The binder covers a patch of a predicted acetyltransferase from Kytococcus that spans a strand, a glycine-rich loop and the neighbouring helices. Every structure and outcome here is computed, so nothing said about binding rests on a measurement.

Target sequence: MSEVTIRSNPETSRYEALLDGEVVGLADYRLAGQTMEITHTETDAGHQGQGIAGQVVRTALDDARSKGLSVIPTCPYVENWISEHPDYQDLLAEKR

Starting binder: MNYKKMRLNFEIEGKTLSFNVAKMDDGTAYIYNIEYDDDGYYDYDDNIYAEISNIRDDAVAFMRQFLSDEQLEEMLKKMDEFLN

This is the structural model for those sequences.
């Protein structure tokens, strides 16, 4: 199979993009109460430019919404991604 | 984690390559929001992430598909000024 799939890995607190059984992209998070802080994203050097990070982030945000979580995007990539996707901006956590 | 960012632009045969560079407080950096061609035809929804000491090699490896050797040197000079 040559398609990228995205799965949650709660044991390591990340969403992972898999290609042929290898992790080729990820988004790290921290949970605190009802808030998911997305702290970091990475795409494997051999697979950059294929939209993997965007797919991982979208999956993470959709999952956060389904679980009733708000989001803090401390990763610059995620902050920019949300700024360009108005339908996801309601997930942003209010400053407390 | 706080960060600072800048955006770089390069002209290649009438088209523009642009991207963000973010400097993180923990000694790492991101290259992201990478766009090629002013009309948005090539919008790379992805990132490059590394320690500041290593990100130059990763940037060259990705950007050489667009940039001439002289433009790569210019990119590296601007990144060095910003990241260091």
């Amino acid at each position: 199979m040559s398609e990228v799939t995205i799965r949650s890995n709660p044991e390591t607190s990340r969403y992972e993009a898999l290609l042929d059984g290898e992790v080729v992209g990820l988004a790290d998070y921290r949970l605190a109460g009802q808030t998911m802080e997305i702290t970091h994203t990475e795409t494997d050097a051999g697979h950059q430019g294929q939209g993997i990070a965007g797919q991982v982030v979208r999956t993470a945000l959709d999952d956060a919404r389904s679980k009733g979580l708000s989001v803090i995007p401390t990763c610059p990539y995620v902050e920019n991604w949300i700024s360009e996707h108005p339908d996801y901006q309601d997930l942003l956590a209010e400053k407390r | 984690m706080n960060y600072k960012k800048m955006r770089l632009n390069f002209e290649i045969e009438g088209k523009t390559l642009s991207f963000n560079v973010a400097k993180m407080d923990d000694g790492t950096a991101y290259i992201y929001n990478i766009e090629y061609d002013d009309d948005g035809y090539y919008d790379y929804d992805d990132n490059i992430y590394a320690e500041i000491s290593n990100i130059r090699d990763d940037a060259v490896a990705f950007m050489r598909q667009f940039l001439s050797d002289e433009q790569l040197e210019e990119m590296l000079k601007k990144m060095d000024e910003f990241l260091n």

Each round mutates the reference, meaning the best design so far, and is judged against it.

## Round 1

Would D to N at position 46, with F to L at position 62, leave the binder gripping the target any differently from the reference?

Result: Yes, far more weakly, by prediction. The binder's loop residue D46 hydrogen-bonds to target T43 and the backbone of G49, I52 and A53, while its helical F62 rests on target Q48 and G49. The variant has no reliable pose, and neither mutation can be blamed individually.

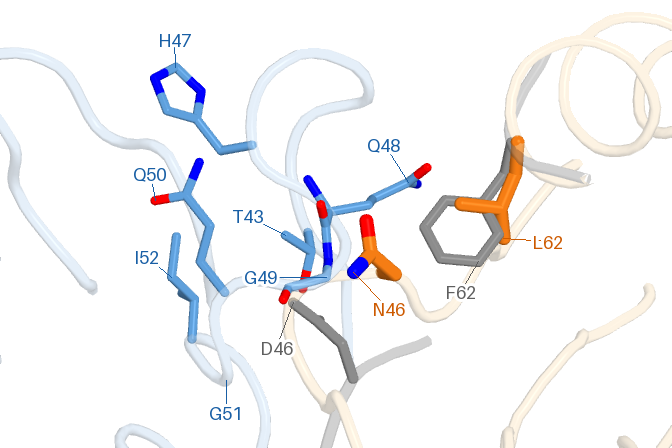
D to N at position 46 and F to L at position 62, overlaid on the earlier pose near target T43, Q48 and G49, with old side chains gray, new ones orange and target residues blue. Here and below, any dashes link polar atoms that lie close in one sampled model; the discussion ignores those that don't recur across predictions.

## Round 2

Characterise the effect of M to N at position 1 on binding.

Result: Favourable: predicted binding improves. At the binder's N-terminus, methionine makes no lasting contact. Asparagine hydrogen-bonds to target E79 and the backbone of P73 and lies against T74, so its amide may secure a loose end. This mutation is carried forward.

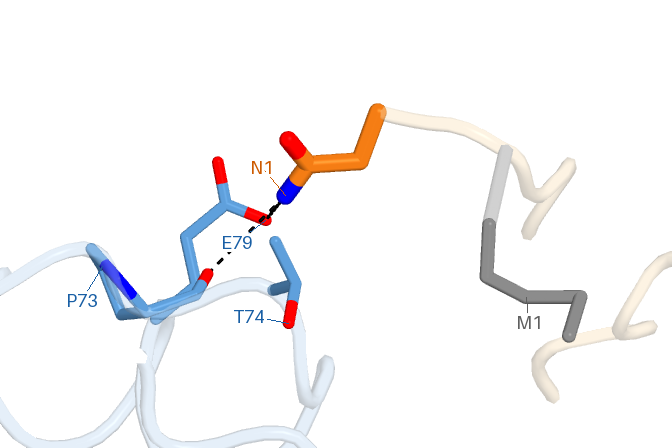
M to N at position 1, with the old binder overlaid on the new pose, near target P73, T74 and E79.

## Round 3

Sort N to Y at position 47 into one of three bins: stronger binder, weaker binder, or no change.

Result: A much weaker binder, as modelled. The binder's loop residue N47 hydrogen-bonds to target T41 and leans on Y77. Tyrosine keeps these contacts and adds bonds to the target backbone from T41 to T43. However, binder N1, Y30 and D45 lose bonds to the target backbone, suggesting that the ring fits at its neighbours' expense.

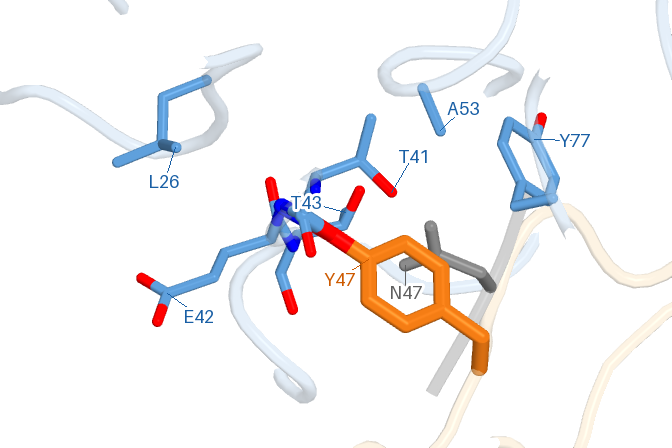
N to Y at position 47, near target T41, E42, T43 and Y77.

## Round 4

Does A to M at position 22, with D to S at position 43, give better affinity than the reference has?

Result: No, far poorer predicted affinity. Both sit on binder strands, A22 against target P76 and D43 near the like-charged target E84. No dependable pose emerges. Methionine might crowd the proline, but this pairing cannot separate the mutations.

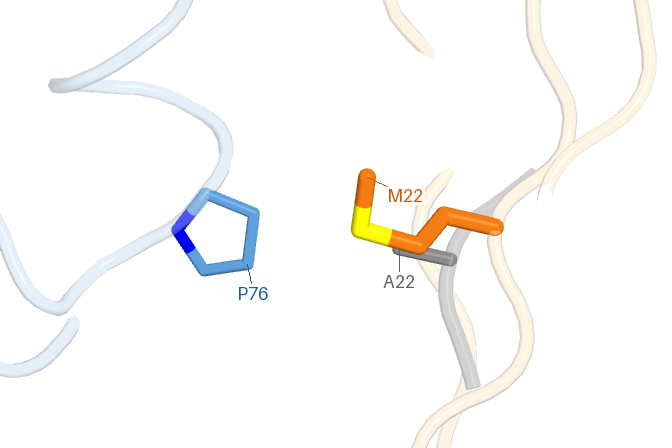
A to M at position 22, near target P76.

## Round 5

True or false: compared with the reference, Y to L at position 3 changes binding very little.

Result: False; predicted binding deteriorates sharply. Y3, in the binder's opening loop, covers target P76 and hydrogen-bonds to E79. Leucine still meets the proline but has no hydroxyl for the glutamate, and binder N1 loses its bonds to target P73 and E79. Hydrophobic contact alone seems insufficient.

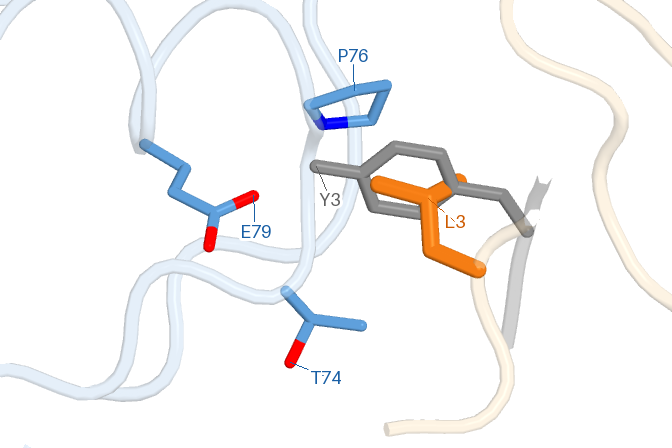
Y to L at position 3, near target T74, P76 and E79.

## Round 6

Would A to V at position 22 make the binder hold the target any differently?

Result: Yes, much more weakly in the prediction. Valine touches target P76 just as alanine does, so the contacts do not explain the drop. The space may be too tight for more than a methyl group, which would also fit round 4.

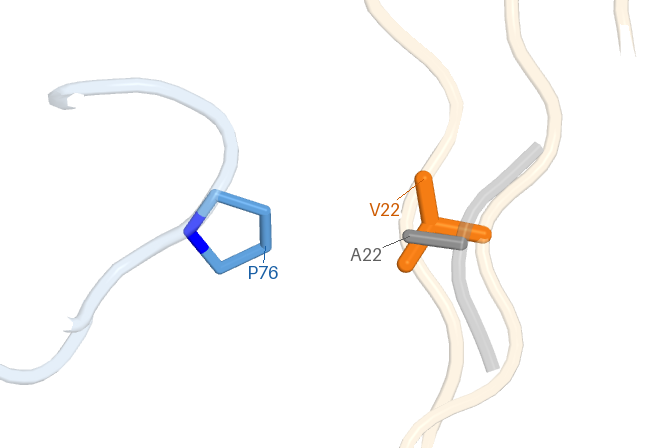
A to V at position 22, near target P76.

## Round 7

How does Y to I at position 3 affect binding?

Result: Unfavourably: computed binding suffers greatly. Isoleucine gives up the tyrosine's contacts with target P76 and E79 and only grazes T74, while binder N1 again loses its hydrogen bonds. A new salt bridge from binder K5 to target E79 does not compensate. As with leucine, the missing ring and hydroxyl are the likely cause.

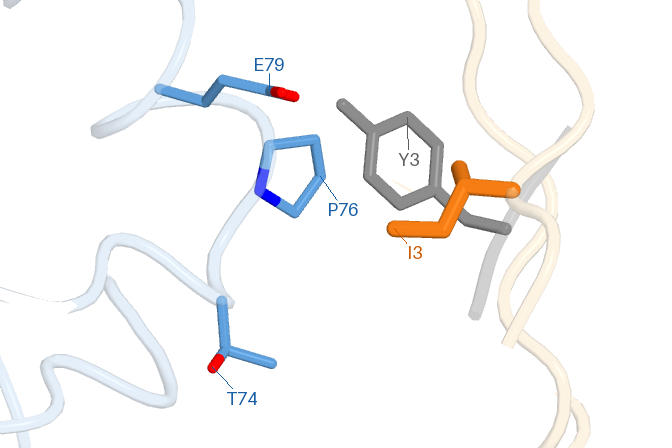
Y to I at position 3, near target T74, P76 and E79.

## Round 8

Does N to L at position 33 belong under stronger binder, weaker binder, or no change?

Result: Weaker binder, by a large predicted margin. The binder's loop residue N33 lies against target N80, a contact leucine fails to hold. Binder R7 bonds to N80 instead, but binder Y32 leaves target P76, and binder N1 and Y30 lose bonds to the target backbone. A greasy side chain at this polar spot appears to unsettle the wider interface.

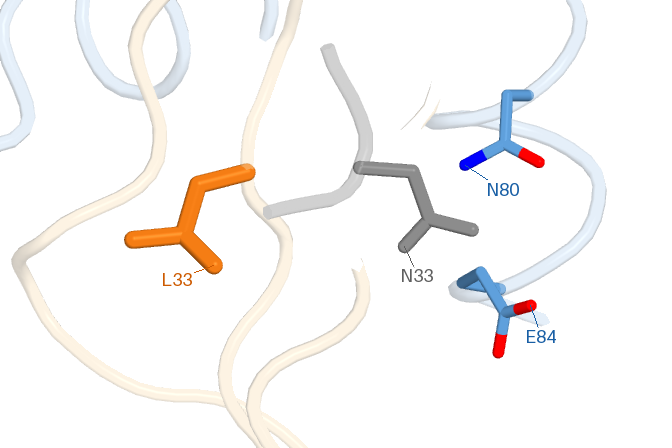
N to L at position 33, near target N80 and E84.

## Round 9

Does D to S at position 43, with Y to T at position 49, improve on the reference's affinity?

Result: Yes, better affinity is predicted. Binder S43 makes no steady contact and removes a negative charge near target E84. On a binder strand, Y49 rests on target H40 and E42, whereas threonine keeps E42 and hydrogen-bonds to the T41 backbone. Binder N47 gains bonds to that backbone and to T43, though binder N1 releases target E79.

The smaller residue may let the binder settle against the target strand, but neither mutation earns sole credit. Both are carried forward. Their success also points suspicion in round 4 toward the methionine.

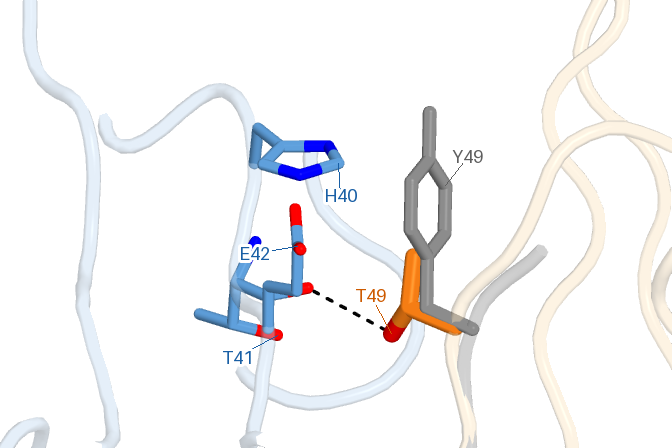
Y to T at position 49, near target H40, T41 and E42.

## Round 10

True or false: on this updated reference, N to Y at position 47 makes little difference to binding.

Result: False; modelled binding deteriorates badly. Binder N47 already bonds to target T41 and T43. Tyrosine again spreads along the target strand and also reaches A53, but binder T49 loses its bond to the T41 backbone. In both settings the ring seems to displace a neighbour, despite its own extra contacts.

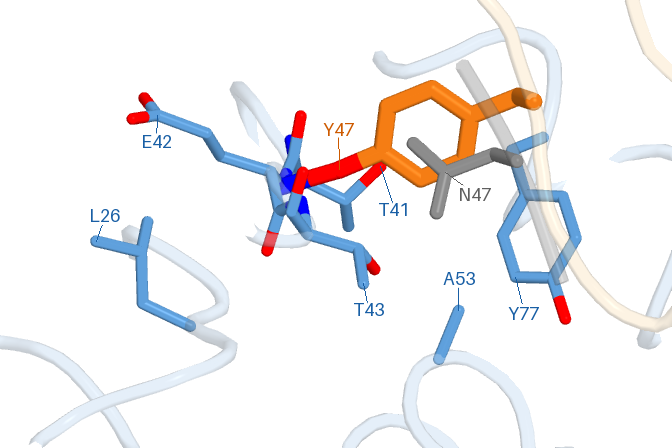
N to Y at position 47, near target T41, E42, T43, A53 and Y77.

## Round 11

Would T to Q at position 28 alter how the binder holds the target?

Result: Yes, it is expected to bind more weakly. Either residue on this binder strand only brushes target H40, while binder T49 shifts from target E42 to H40. These small differences do not clearly explain the loss, though threonine generally suits strands well.

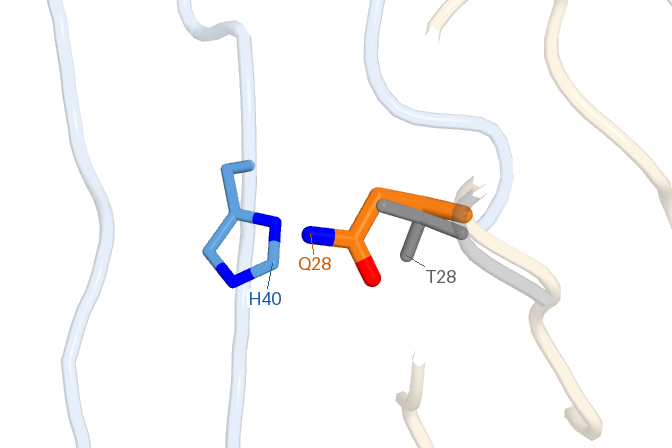
T to Q at position 28, near target H40.

## Round 12

Characterise what D to S at position 45 does to binding.

Result: Unfavourable: predicted binding suffers. The binder's loop residue D45 hydrogen-bonds to target Y77 and W81, whereas serine scarcely reaches Y77. A carboxylate is a good acceptor for tyrosine's hydroxyl and tryptophan's ring NH, and serine is probably too short to substitute.

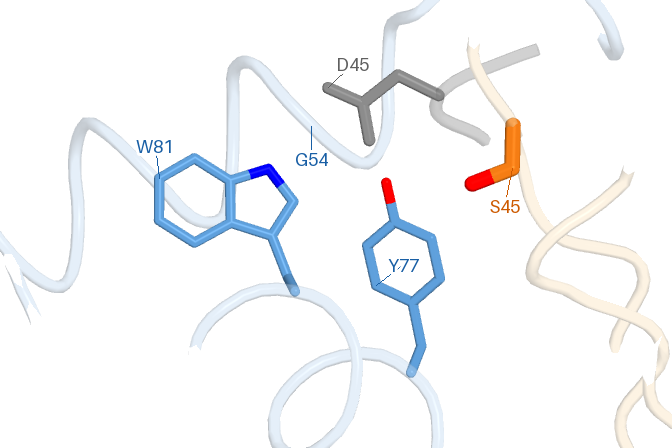
D to S at position 45, near target G54, Y77 and W81.

## Round 13

Sort Y to S at position 32: stronger binder, weaker binder, or no change?

Result: A far weaker binder in the prediction. From a binder strand, Y32 lies across target P76, Y77 and N80. With serine, the complex cannot be placed with confidence, which suggests that the broad aromatic face is a main support.

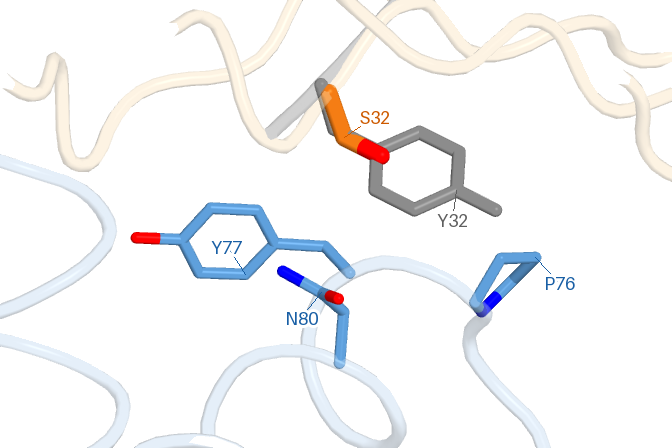
Y to S at position 32, near target P76, Y77 and N80.

## Round 14

Does N to D at position 33 give better affinity than the reference has?

Result: No, about equal computed affinity. Aspartate keeps the contact with target N80, though it brings a like charge near E84. Binder N1 and D46 gain bonds to target E79 and the I52 backbone, respectively. Taken with round 8, this suggests that shape and polarity matter more here than charge. The reference stands.

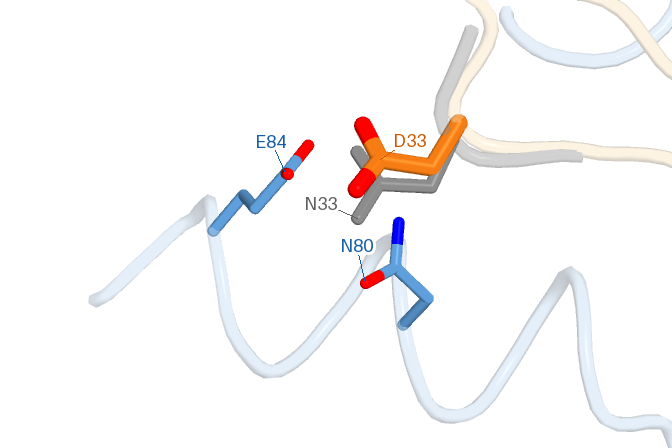
N to D at position 33, near target N80 and E84.

## Round 15

True or false: D to G at position 46 changes binding very little.

Result: True, as predicted. Glycine loses the bonds to target T43 and the G49 and A53 backbone, and binder N47 loses some bonds too. Binder D45, however, gains bonds to the backbone of target G49 and G54, so a more flexible loop may compensate. Losing the carboxylate therefore seems insufficient to explain round 1. The reference keeps D46.

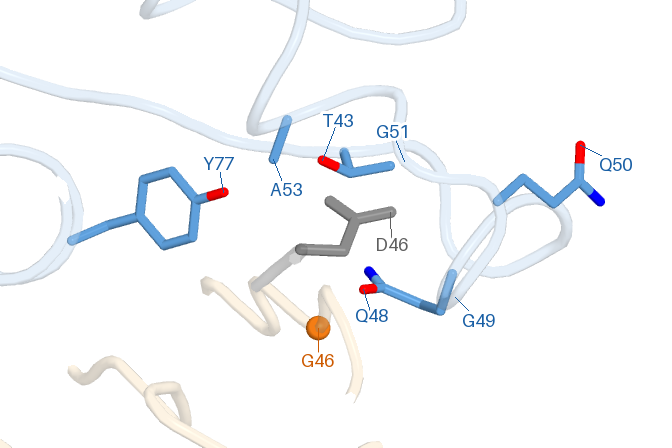
D to G at position 46, near target T43, Q48, G49, A53 and Y77.

## Round 16

Would F to G at position 62 leave binding any different from the reference's?

Result: Yes, predicted binding is weaker. Binder F62 covers target Q48 and G49, and glycine holds neither. Lost packing is a plausible cause, and glycine may also loosen the binder's helix.

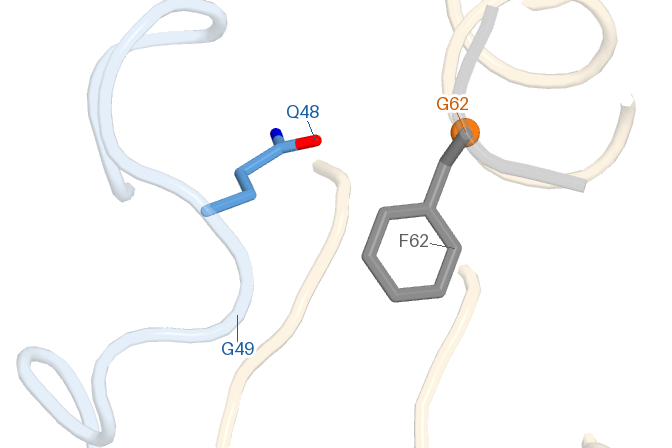
F to G at position 62, near target Q48 and G49.

## Round 17

What effect does D to R at position 58 have on binding?

Result: A favourable one: modelled binding improves. From the binder's first helix, aspartate makes no stable contact, but arginine lies against target A45. Binder N47 gains a backbone hydrogen bond with target Q48, while binder I48 and F62 lose some packing on that loop. No salt bridge appears, so reach may be the advantage. This mutation is carried forward.

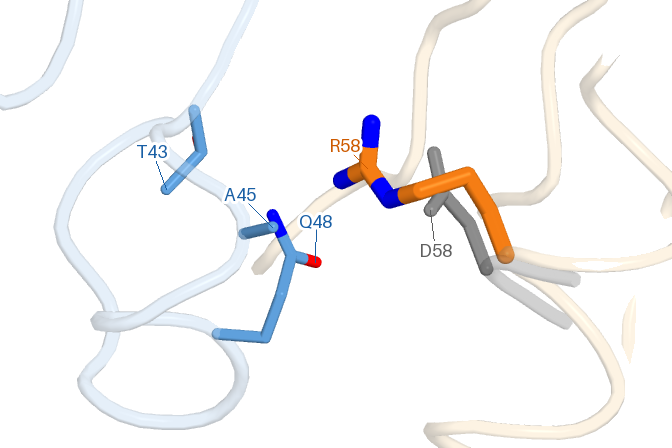
D to R at position 58, near target T43, A45 and Q48.

## Round 18

Sort E to K at position 35, with A to D at position 61, as stronger binder, weaker binder, or no change.

Result: No change is predicted. On a binder strand, K35 turns a like-charge pairing with target E84 into a salt bridge. Helical position 61 stays clear of the target, and binder Y3 loses packing on target E79. The bridge may be worth little, or the other mutation may offset it. Neither is kept.

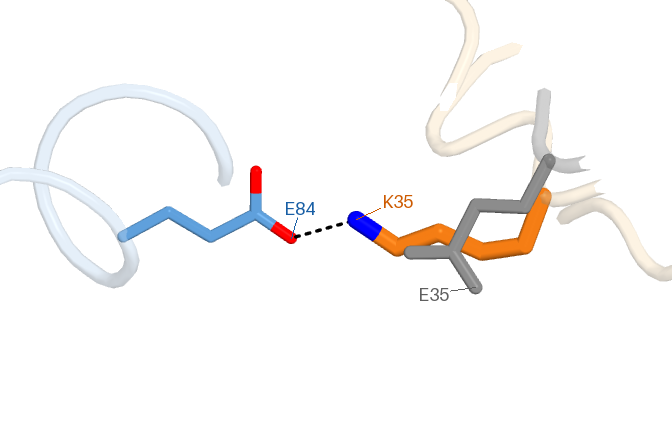
E to K at position 35, near target E84.

## Round 19

Does K to Q at position 78 give the binder better affinity than the reference has?

Result: No, expected affinity is about equal. Neither residue, in the binder's second helix, engages the target, and a regained bond from binder N1 to target E79 brings no clear benefit. The reference stands.

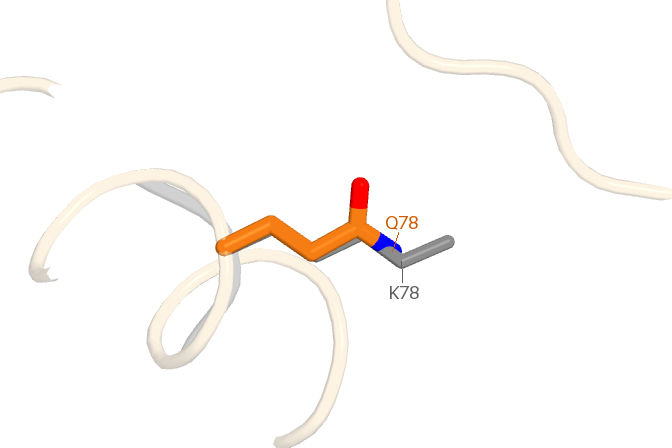
K to Q at position 78, with no target residue close enough to be drawn.

## What the predictions favor

The best design comes from round 17 and carries M to N at position 1, D to S at position 43, Y to T at position 49 and D to R at position 58. Its interface is modelled confidently, and it is predicted to bind far better than the start.

Final binder: NNYKKMRLNFEIEGKTLSFNVAKMDDGTAYIYNIEYDDDGYYSYDDNITAEISNIRDRAVAFMRQFLSDEQLEEMLKKMDEFLN

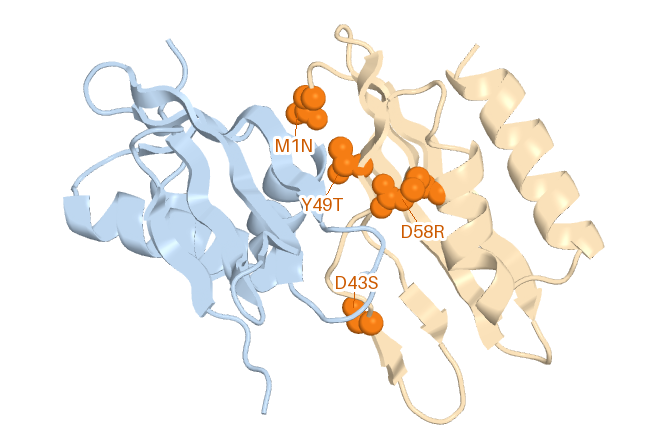
The final complex, with the target pale blue, the binder pale orange and side chains that differ from the start as orange spheres.

Around target P76, Y77 and E79, the predictions favor tyrosines at binder positions 3 and 32 and a small alanine at 22. Binder M24 and Y30 also cover the proline but are untested. Asparagine is preferred to methionine at binder position 1, although its contacts do not persist in the final model.

Along target T41 to T43, they favor compact hydrogen-bonding residues: binder N47, and T49 as tested together with S43. Binder D45 suits target Y77, and asparagine or aspartate at binder position 33 suits target N80. The target loop from A45 to G49 is best met by the large side chains of binder R58 and F62, while binder position 46 tolerates glycine.

The binder changes to avoid are added bulk at 22 or 47, aliphatic residues at 3 or 33, glutamine at 28, and trimming 32, 45 or 62. Extra contacts or a new salt bridge do not by themselves ensure better predicted binding.